The binder studied here covers a surface made mostly of β-strands, bordered by a few loop residues, on a DUF3060 domain-containing protein from Hymenobacter gummosus. Tyrosines and an isoleucine lie there among small, polar and acidic residues.

The target, possibly one domain of the full protein: MTDEGNSSVVSAQDGEGIYITGNNSVQTRKVDGQDIQIAGDANQATFTGKAKEFYIIGNTNVVTLENVESIQVTGDNNVVTWRGPTPTINNLGTNNRIAQAK

The starting design, an 80-residue minibinder: GRYYFRLKWRDKNGVKGFVAFIVPVERPMTEEELDYYENYALRVAEERNADPSTMSFVAMSDDGVVRLKNSAELIEALNQ

The two are predicted to dock like this:
């Protein structure tokens, strides 16, 4: 897997969650009750396990969440797919697609 | 590069809120510039009746997290 300039720093503390920054990165990560924040563009991410609050700040990201309590998107042209129960969704950008997987 | 800011809170009725924005830069921000955008976010939260005890702030650059404040740290900043 090519490192395309992703300098992601994951900082996790009790109650603070997972913070990912970069562009054009690709990752899969197992989570267990954390908040997740992605900042940047054109990232592809898959989160297995149960996520709490999920945030995107950026454009053209593609994210799959196995289970999530809430999704908040700022920016444009993002695709967020969830499985499991319907989360709370707050879409503040344009051309975002936030939908349940089949 | 870019800086990404997010402040989240619950309002006084317990309803979740947040503000998030992107600031393009040609060089790293100074501490004074980071303070400016943190304070901007805090003013937005105040206008939306945020409960200060519920706030959480993060600033990220393309190189990772550059500032992370919990509610106690943010309340201290508001009192300055």
């Amino acid at each position: 897997m090519t490192d395309e300039g992703n300098s992601s720093v994951v900082s996790a503390q009790d109650g603070e969650g997972i913070y990912i920054t970069g562009n054009n990165s690709v990752q899969t990560r197992k989570v267990d009750g954390q908040d997740i924040q992605i900042a940047g563009d054109a990232n592809q991410a898959t989160f297995t396990g149960k996520a709490k609050e999920f945030y995107i700040i950026g454009n053209t990201n593609v994210v799959t969440l196995e289970n999530v309590e809430s999704i908040q998107v700022t920016g444009d042209n993002n695709v967020v797919t969830w499985r499991g129960p319907t989360p709370t969704i707050n879409n503040l950008g344009t051309n975002n697609r936030i939908a349940q997987a089949k | 590069g870019r800086y990404y800011f997010r402040l989240k809170w619950r309002d006084k009725n317990g309803v979740k809120g947040f503000v998030a924005f992107i600031v393009p830069v040609e060089r790293p921000m100074t501490e004074e510039e980071l303070d400016y955008y943190e304070n901007y976010a805090l003013r937005v939260a105040e206008e939306r009746n945020a409960d200060p005890s519920t706030m959480s702030f993060v600033a990220m650059s393309d190189d990772g997290v550059v500032r992370l404040k919990n509610s106690a740290e943010l309340i201290e900043a508001l009192n300055q």

All structures and outcomes here are predicted by computation, and none comes from an experiment. Mutations are always in the binder, and each variant is made from and compared with the template, meaning the best design so far.

The first variant combines Y4M and F5L in strand 1. Y4 rests against target A39, G40 and I57, while F5 only grazes I57. Is this a predicted gain or loss for binding?

Result: Seemingly a large loss, and the template stays. The variant cannot be placed reliably on the target. Y4 has the broader contact, so losing its ring is the likelier cause, though F5L may contribute.

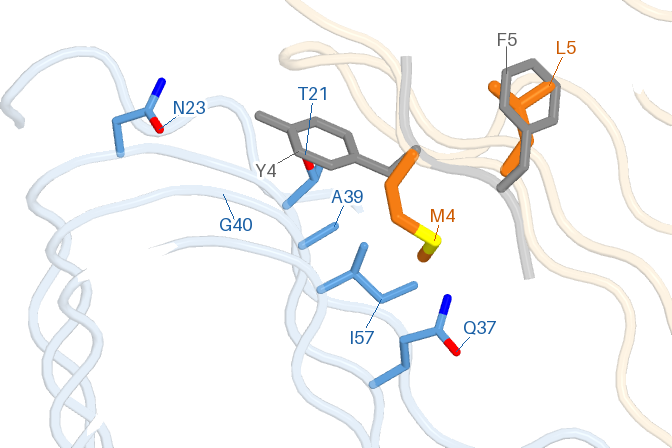
Y4M and F5L overlaid on the template's pose near target A39, G40 and I57, with old side chains gray, new ones orange and target residues blue. Only one of the repeated predictions is pictured each time, with dashes for its possible hydrogen bonds; a bond that most other predictions lack is treated as absent in the text.

Y4A trims the same tyrosine to a methyl group, and D63F alters a loop residue that brushes target V9 and T21. What is the binding verdict?

Result: Unfavorable, with weaker predicted binding. A4 keeps I57 but loses A39 and G40. F63 only skims target S8 and T21, and binder M60 gains contact with T21. A flat ring probably covers the small alanine and glycine as a methyl cannot.

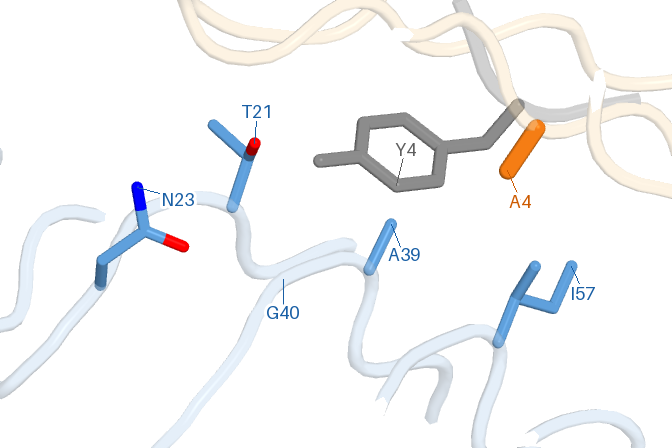
Y4A beside target A39, G40 and I57.

R6L replaces a strand 1 arginine that hydrogen-bonds to target Q37 and lies against Q37, Y55 and I57. G64N changes a strand 4 glycine that grazes target V9 and T21. How does the bound state respond?

Result: It is predicted to be stabilised, and this variant becomes the template. L6 keeps Y55 and I57 without the hydrogen bond, and N64 remains peripheral. Binder D62 gains a backbone-to-backbone hydrogen bond with target G22, binder M60 trades Q37 for T21, and binder K8 loses its salt bridge to target E53. Leucine plausibly suits the nonpolar Y55 and I57, but either mutation could be responsible.

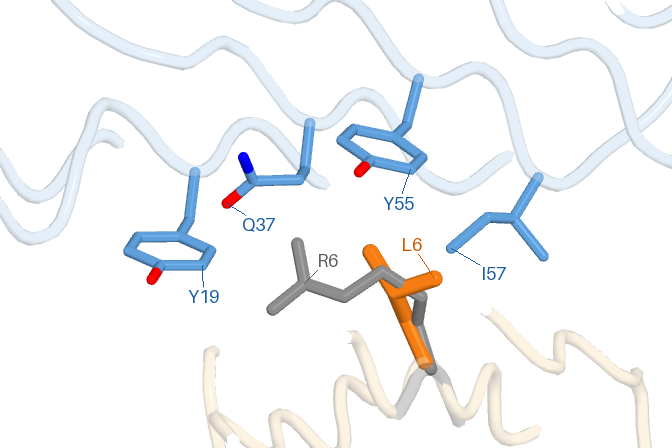
R6L beside target Q37, Y55 and I57.

F18W enlarges a strand 2 ring that sits against target Y55, Q72 and L92, while N64G restores the glycine near V9 and T21. How does this variant compare with the template?

Result: It is predicted to bind worse. W18 adds target N90 and G64 makes a backbone hydrogen bond to T21, but binder D62 loses its bond to G22. That bond comes and goes with N64, which suggests that the asparagine helps position the neighbouring loop.

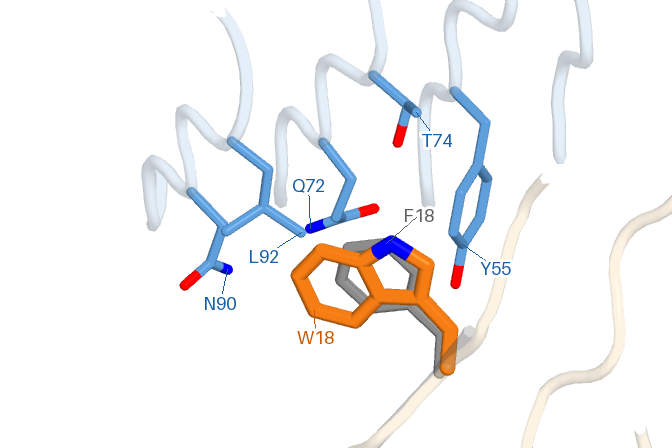
F18W among target Y55, Q72, N90 and L92.

L6R returns arginine to the spot over target Y55 and I57, and F18Y adds a hydroxyl to the ring contacting Y55, Q72 and L92. Should this variant bind less or more avidly?

Result: Far less avidly, by prediction, with no dependable placement. The starting design docks with R6, so suspicion falls on the new hydroxyl, which may be costly to bury, or on the combination.

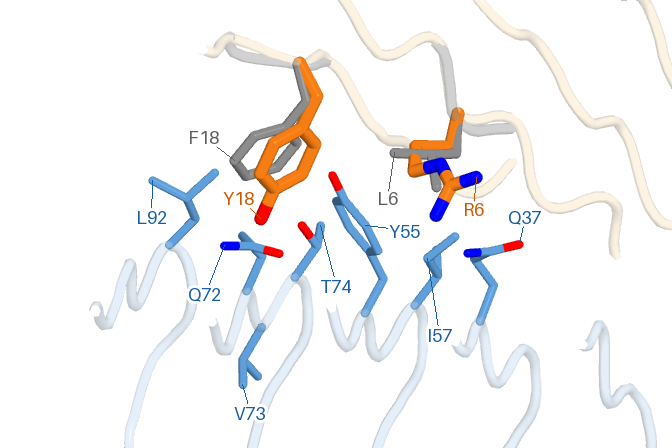
F18Y and L6R overlaid on the template's pose near target Y55, I57, Q72 and L92.

Y4M, at the contact with target A39, G40 and I57, now comes with M60W. M60, in strand 3, lies across target Y19, T21 and A39. Is predicted binding lower or higher?

Result: Much lower, and the docking is uncertain. Both residues meet A39, so removing one ring and adding a bulkier one nearby may spoil their shared fit.

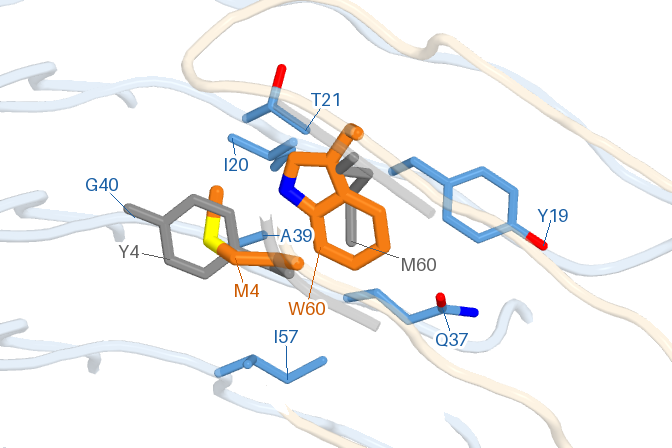
M60W and Y4M near target Y19, T21, A39 and I57.

Y4Q puts an amide where the ring covers target A39, G40 and I57. L68F enlarges a strand 4 residue that leans on target Y19. Would you expect a gain or a loss?

Result: Seemingly a large loss in predicted binding, with no clear bound arrangement. Glutamine is probably a poor cover for this nonpolar patch, and phenylalanine may crowd Y19.

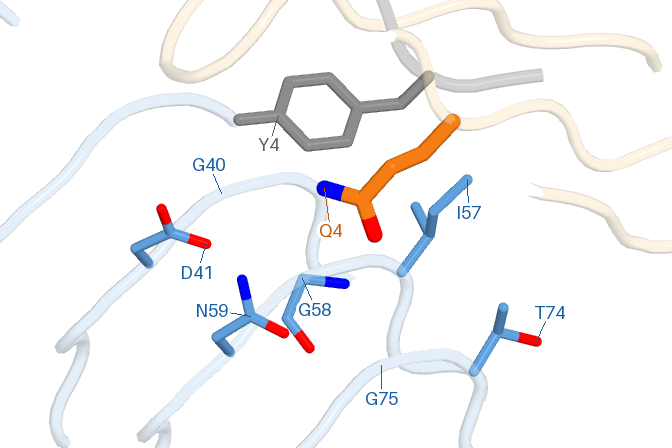
Y4Q near target G40, D41 and I57.

K8E and K16M change lysines in strands 1 and 2. K8 forms a salt bridge with target D35 and lies on Y55, while K16 rests against target E53 and pairs with its charge. What is the verdict on binding?

Result: Strongly unfavorable, as predicted binding falls and the placement becomes unreliable. Neither side chain can now form its salt bridge, and E8 would bring negative charge toward an already acidic patch.

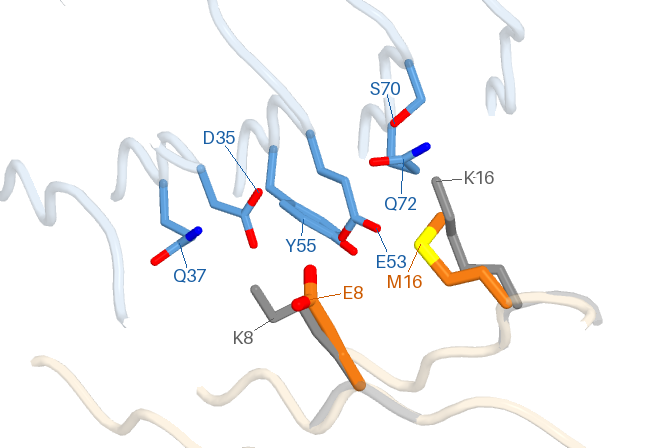
K8E and K16M overlaid on the template's pose near target D35, E53 and Y55.

R2E reverses the charge of a strand 1 residue paired with target D41. F18P replaces the ring against target Y55, Q72 and L92. How would you characterise the impact on the bound state?

Result: It is predicted to be greatly destabilised, with no trustworthy docking. Proline lacks both the aromatic surface and the backbone NH that helps hold a sheet together. E2 may also repel D41.

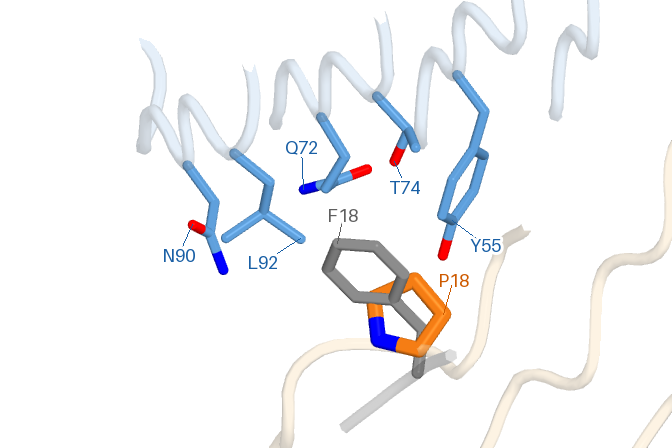
F18P overlaid on the template's pose near target Y55, Q72 and L92.

Y4K places a charge at the contact with target A39, G40 and I57. V65T adds a hydroxyl to a strand 4 residue touching target Y19. How does binding compare with the template's?

Result: It is predicted to be far worse, and no placement is convincing. Both mutations make nonpolar contacts more polar, which probably raises the cost of shedding water.

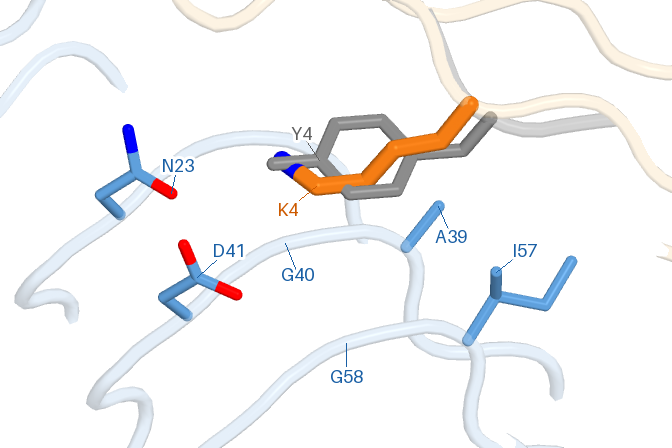
Y4K near target A39, G40, D41 and I57.

K16M, at the salt bridge with target E53, is now paired with F21V, in a strand 2 residue that hardly reaches target I57. Does this variant bind less or more avidly?

Result: Much less avidly, the prediction says, and its position is unresolved. Methionine cannot pair with E53, and shrinking F21 may loosen the binder's own core.

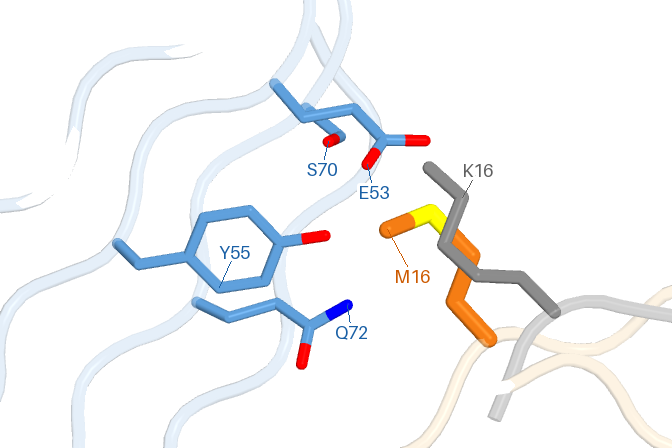
K16M near target E53 and Y55.

F5I changes a residue that grazes target I57. D62F changes the loop residue whose backbone bonds to target G22. Is binding expected to be lower or higher?

Result: Much lower, by prediction. F62 keeps the G22 bond, adds a backbone hydrogen bond to target T21 and touches N23. I5 still grazes I57, while binder V65 loses target Y19. These contacts hardly explain so large a drop, and F5I may disturb the fold.

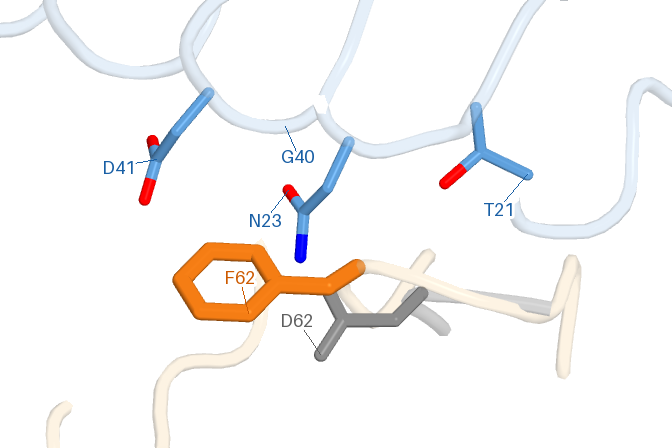
D62F beside target T21 and N23.

Y4V puts a short branched side chain at the contact with target A39, G40 and I57. V58I lengthens a strand 3 residue resting on target Y19. Is that a gain or a loss?

Result: Seemingly a large loss in predicted binding, with no reliable docking. Nonpolar character alone may not replace the ring. Since the Y4A variant still docks, branching at position 4 or crowding by I58 may add to the damage.

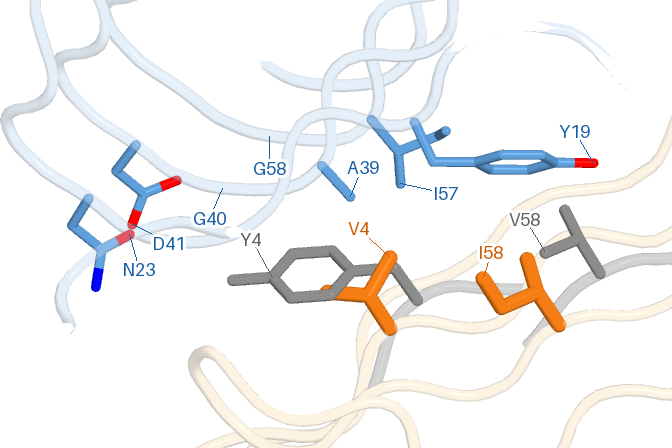
Y4V and V58I near target Y19, A39, G40 and I57.

R2Y replaces the arginine paired with target D41, and K8T shortens the lysine that reaches target D35 and Y55. What is the verdict here?

Result: Strongly unfavorable for predicted binding, with the placement in doubt. Threonine is uncharged and probably too short to span Y55 and reach D35, though R2Y may share the blame.

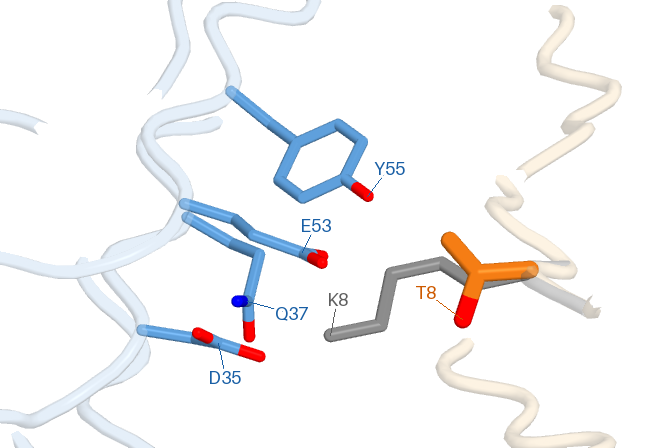
K8T overlaid on the template's pose near target D35, E53 and Y55.

Y4S leaves a small polar group facing target A39, G40 and I57. N64I changes the asparagine that skims target V9 and T21. What happens to the bound state?

Result: It is predicted to be greatly destabilised, and no consistent arrangement emerges. Serine probably leaves the patch uncovered, while isoleucine may resist a backbone shape that glycine and asparagine allow.

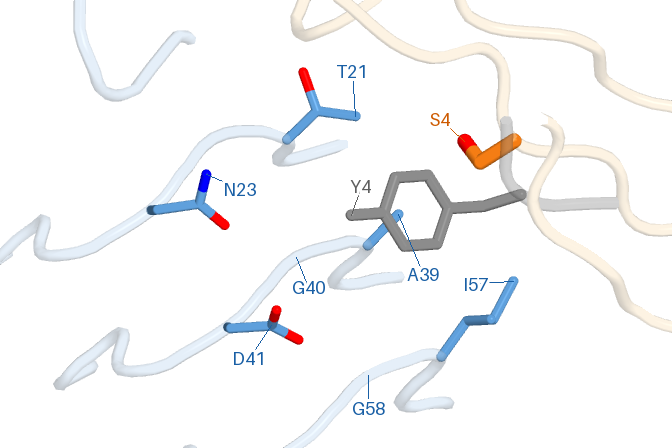
Y4S near target A39, G40 and I57.

R2E, opposite target D41, now comes with S61I. S61, in strand 3, makes a backbone hydrogen bond to target T21. How does this variant measure up to the template?

Result: It is predicted to bind far worse and cannot be docked with confidence. Repulsion between E2 and D41 would fit both R2E variants, but the bulkier I61 could also displace the backbone beside T21.

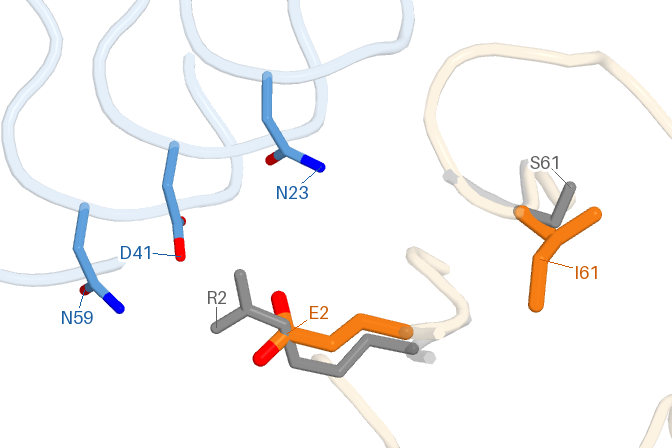
R2E and S61I overlaid on the template's pose near target N23 and D41.

D62V changes the loop residue bonded through its backbone to target G22. N70S alters a loop residue with no lasting target contact. Should this variant bind less or more avidly?

Result: More avidly, by prediction, and it becomes the template. V62 keeps the G22 bond, adds a backbone hydrogen bond to target T21 and nestles against G22 and N23. S70 stays clear of the target. Valine is the likelier contributor, but F62 makes similar contacts in a variant that fares badly, so compact size or the accompanying mutation may decide the outcome.

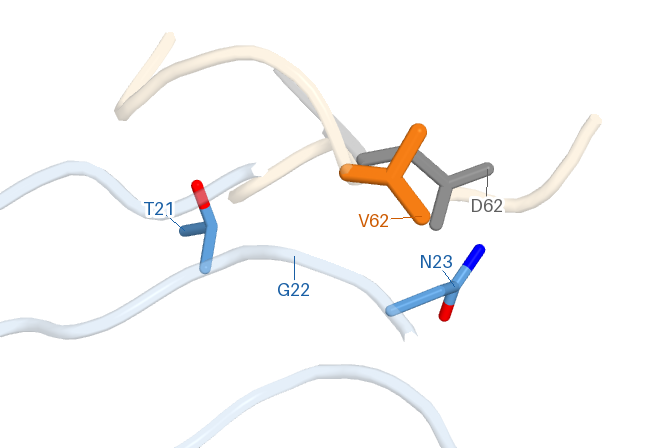
D62V beside target T21, G22 and N23.

R2A trims away the arginine paired with target D41, and E46L changes a helix residue that makes no steady contact with the target. Is predicted binding lower or higher?

Result: Higher, and both mutations join the template. Neither A2 nor L46 holds on to the target, so the contacts do not explain the gain. The D41 salt bridge appears dispensable, and the earlier losses involving position 2 probably reflect the incoming side chains or the accompanying mutations.

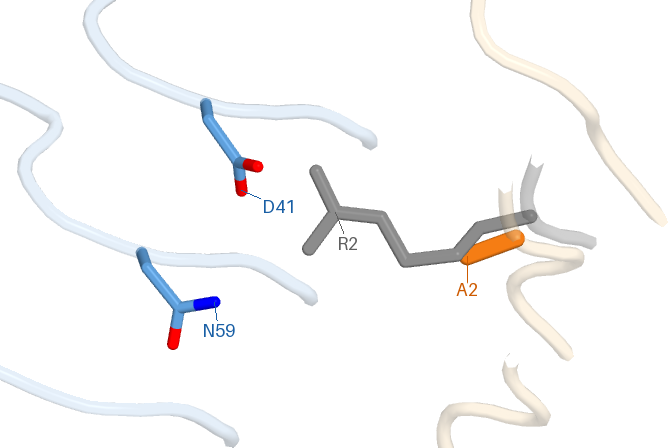
R2A near target D41 and N59.

D63N and N64Y change neighbours where the loop enters strand 4, both lightly touching target S8 and T21. Is this a gain or a loss for binding?

Result: Seemingly a large loss in predicted binding, with no dependable placement, so the template stays. Such faint contacts explain little, but the mutations may reshape the loop that presents V62.

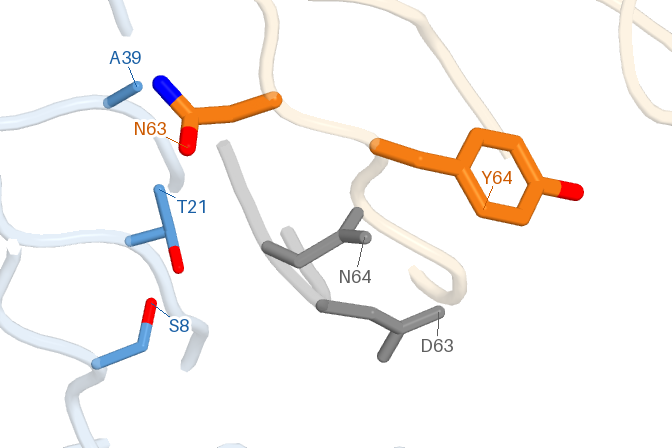
D63N and N64Y overlaid on the template's pose near target S8, T21 and A39.

The best design overall carries R2A, R6L, E46L, D62V, G64N and N70S. Its predicted binding is far better than the starting design's, and its interface is modelled with confidence.

Its sequence: GAYYFLLKWRDKNGVKGFVAFIVPVERPMTEEELDYYENYALRVALERNADPSTMSFVAMSVDNVVRLKSSAELIEALNQ

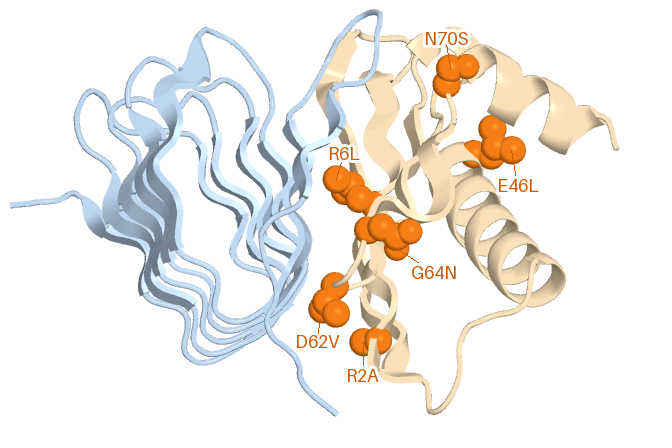
The whole final complex, with the target pale blue, the binder pale orange and side chains that differ from the start as orange spheres.

Because the mutations come in pairs, the lessons about single positions remain inferences. The predictions favor a largely nonpolar binder face, with Y4 over target A39, G40 and I57, L6 against Q37, Y55 and I57, and F18 against Y55, Q72, N90 and L92. Every variant replacing Y4 or F18 fares worse. Binder A20 and I22, never varied, cover target T74 and I57, while medium-sized nonpolar side chains at binder V58, M60, V65 and L68 surround target Y19.

At the margins, the predictions favor lysines at binder positions 8 and 16 for target D35 and E53, whereas target D41 needs no charged partner. They also favor a compact valine at 62, bonding through its backbone to target T21 and G22, with asparagine nearby at 64. They weigh against acidic side chains facing the target's acids, polar groups on its nonpolar patches, proline in strand 2, extra bulk around target Y19, and changes to binder F5 and F21, which may support the fold.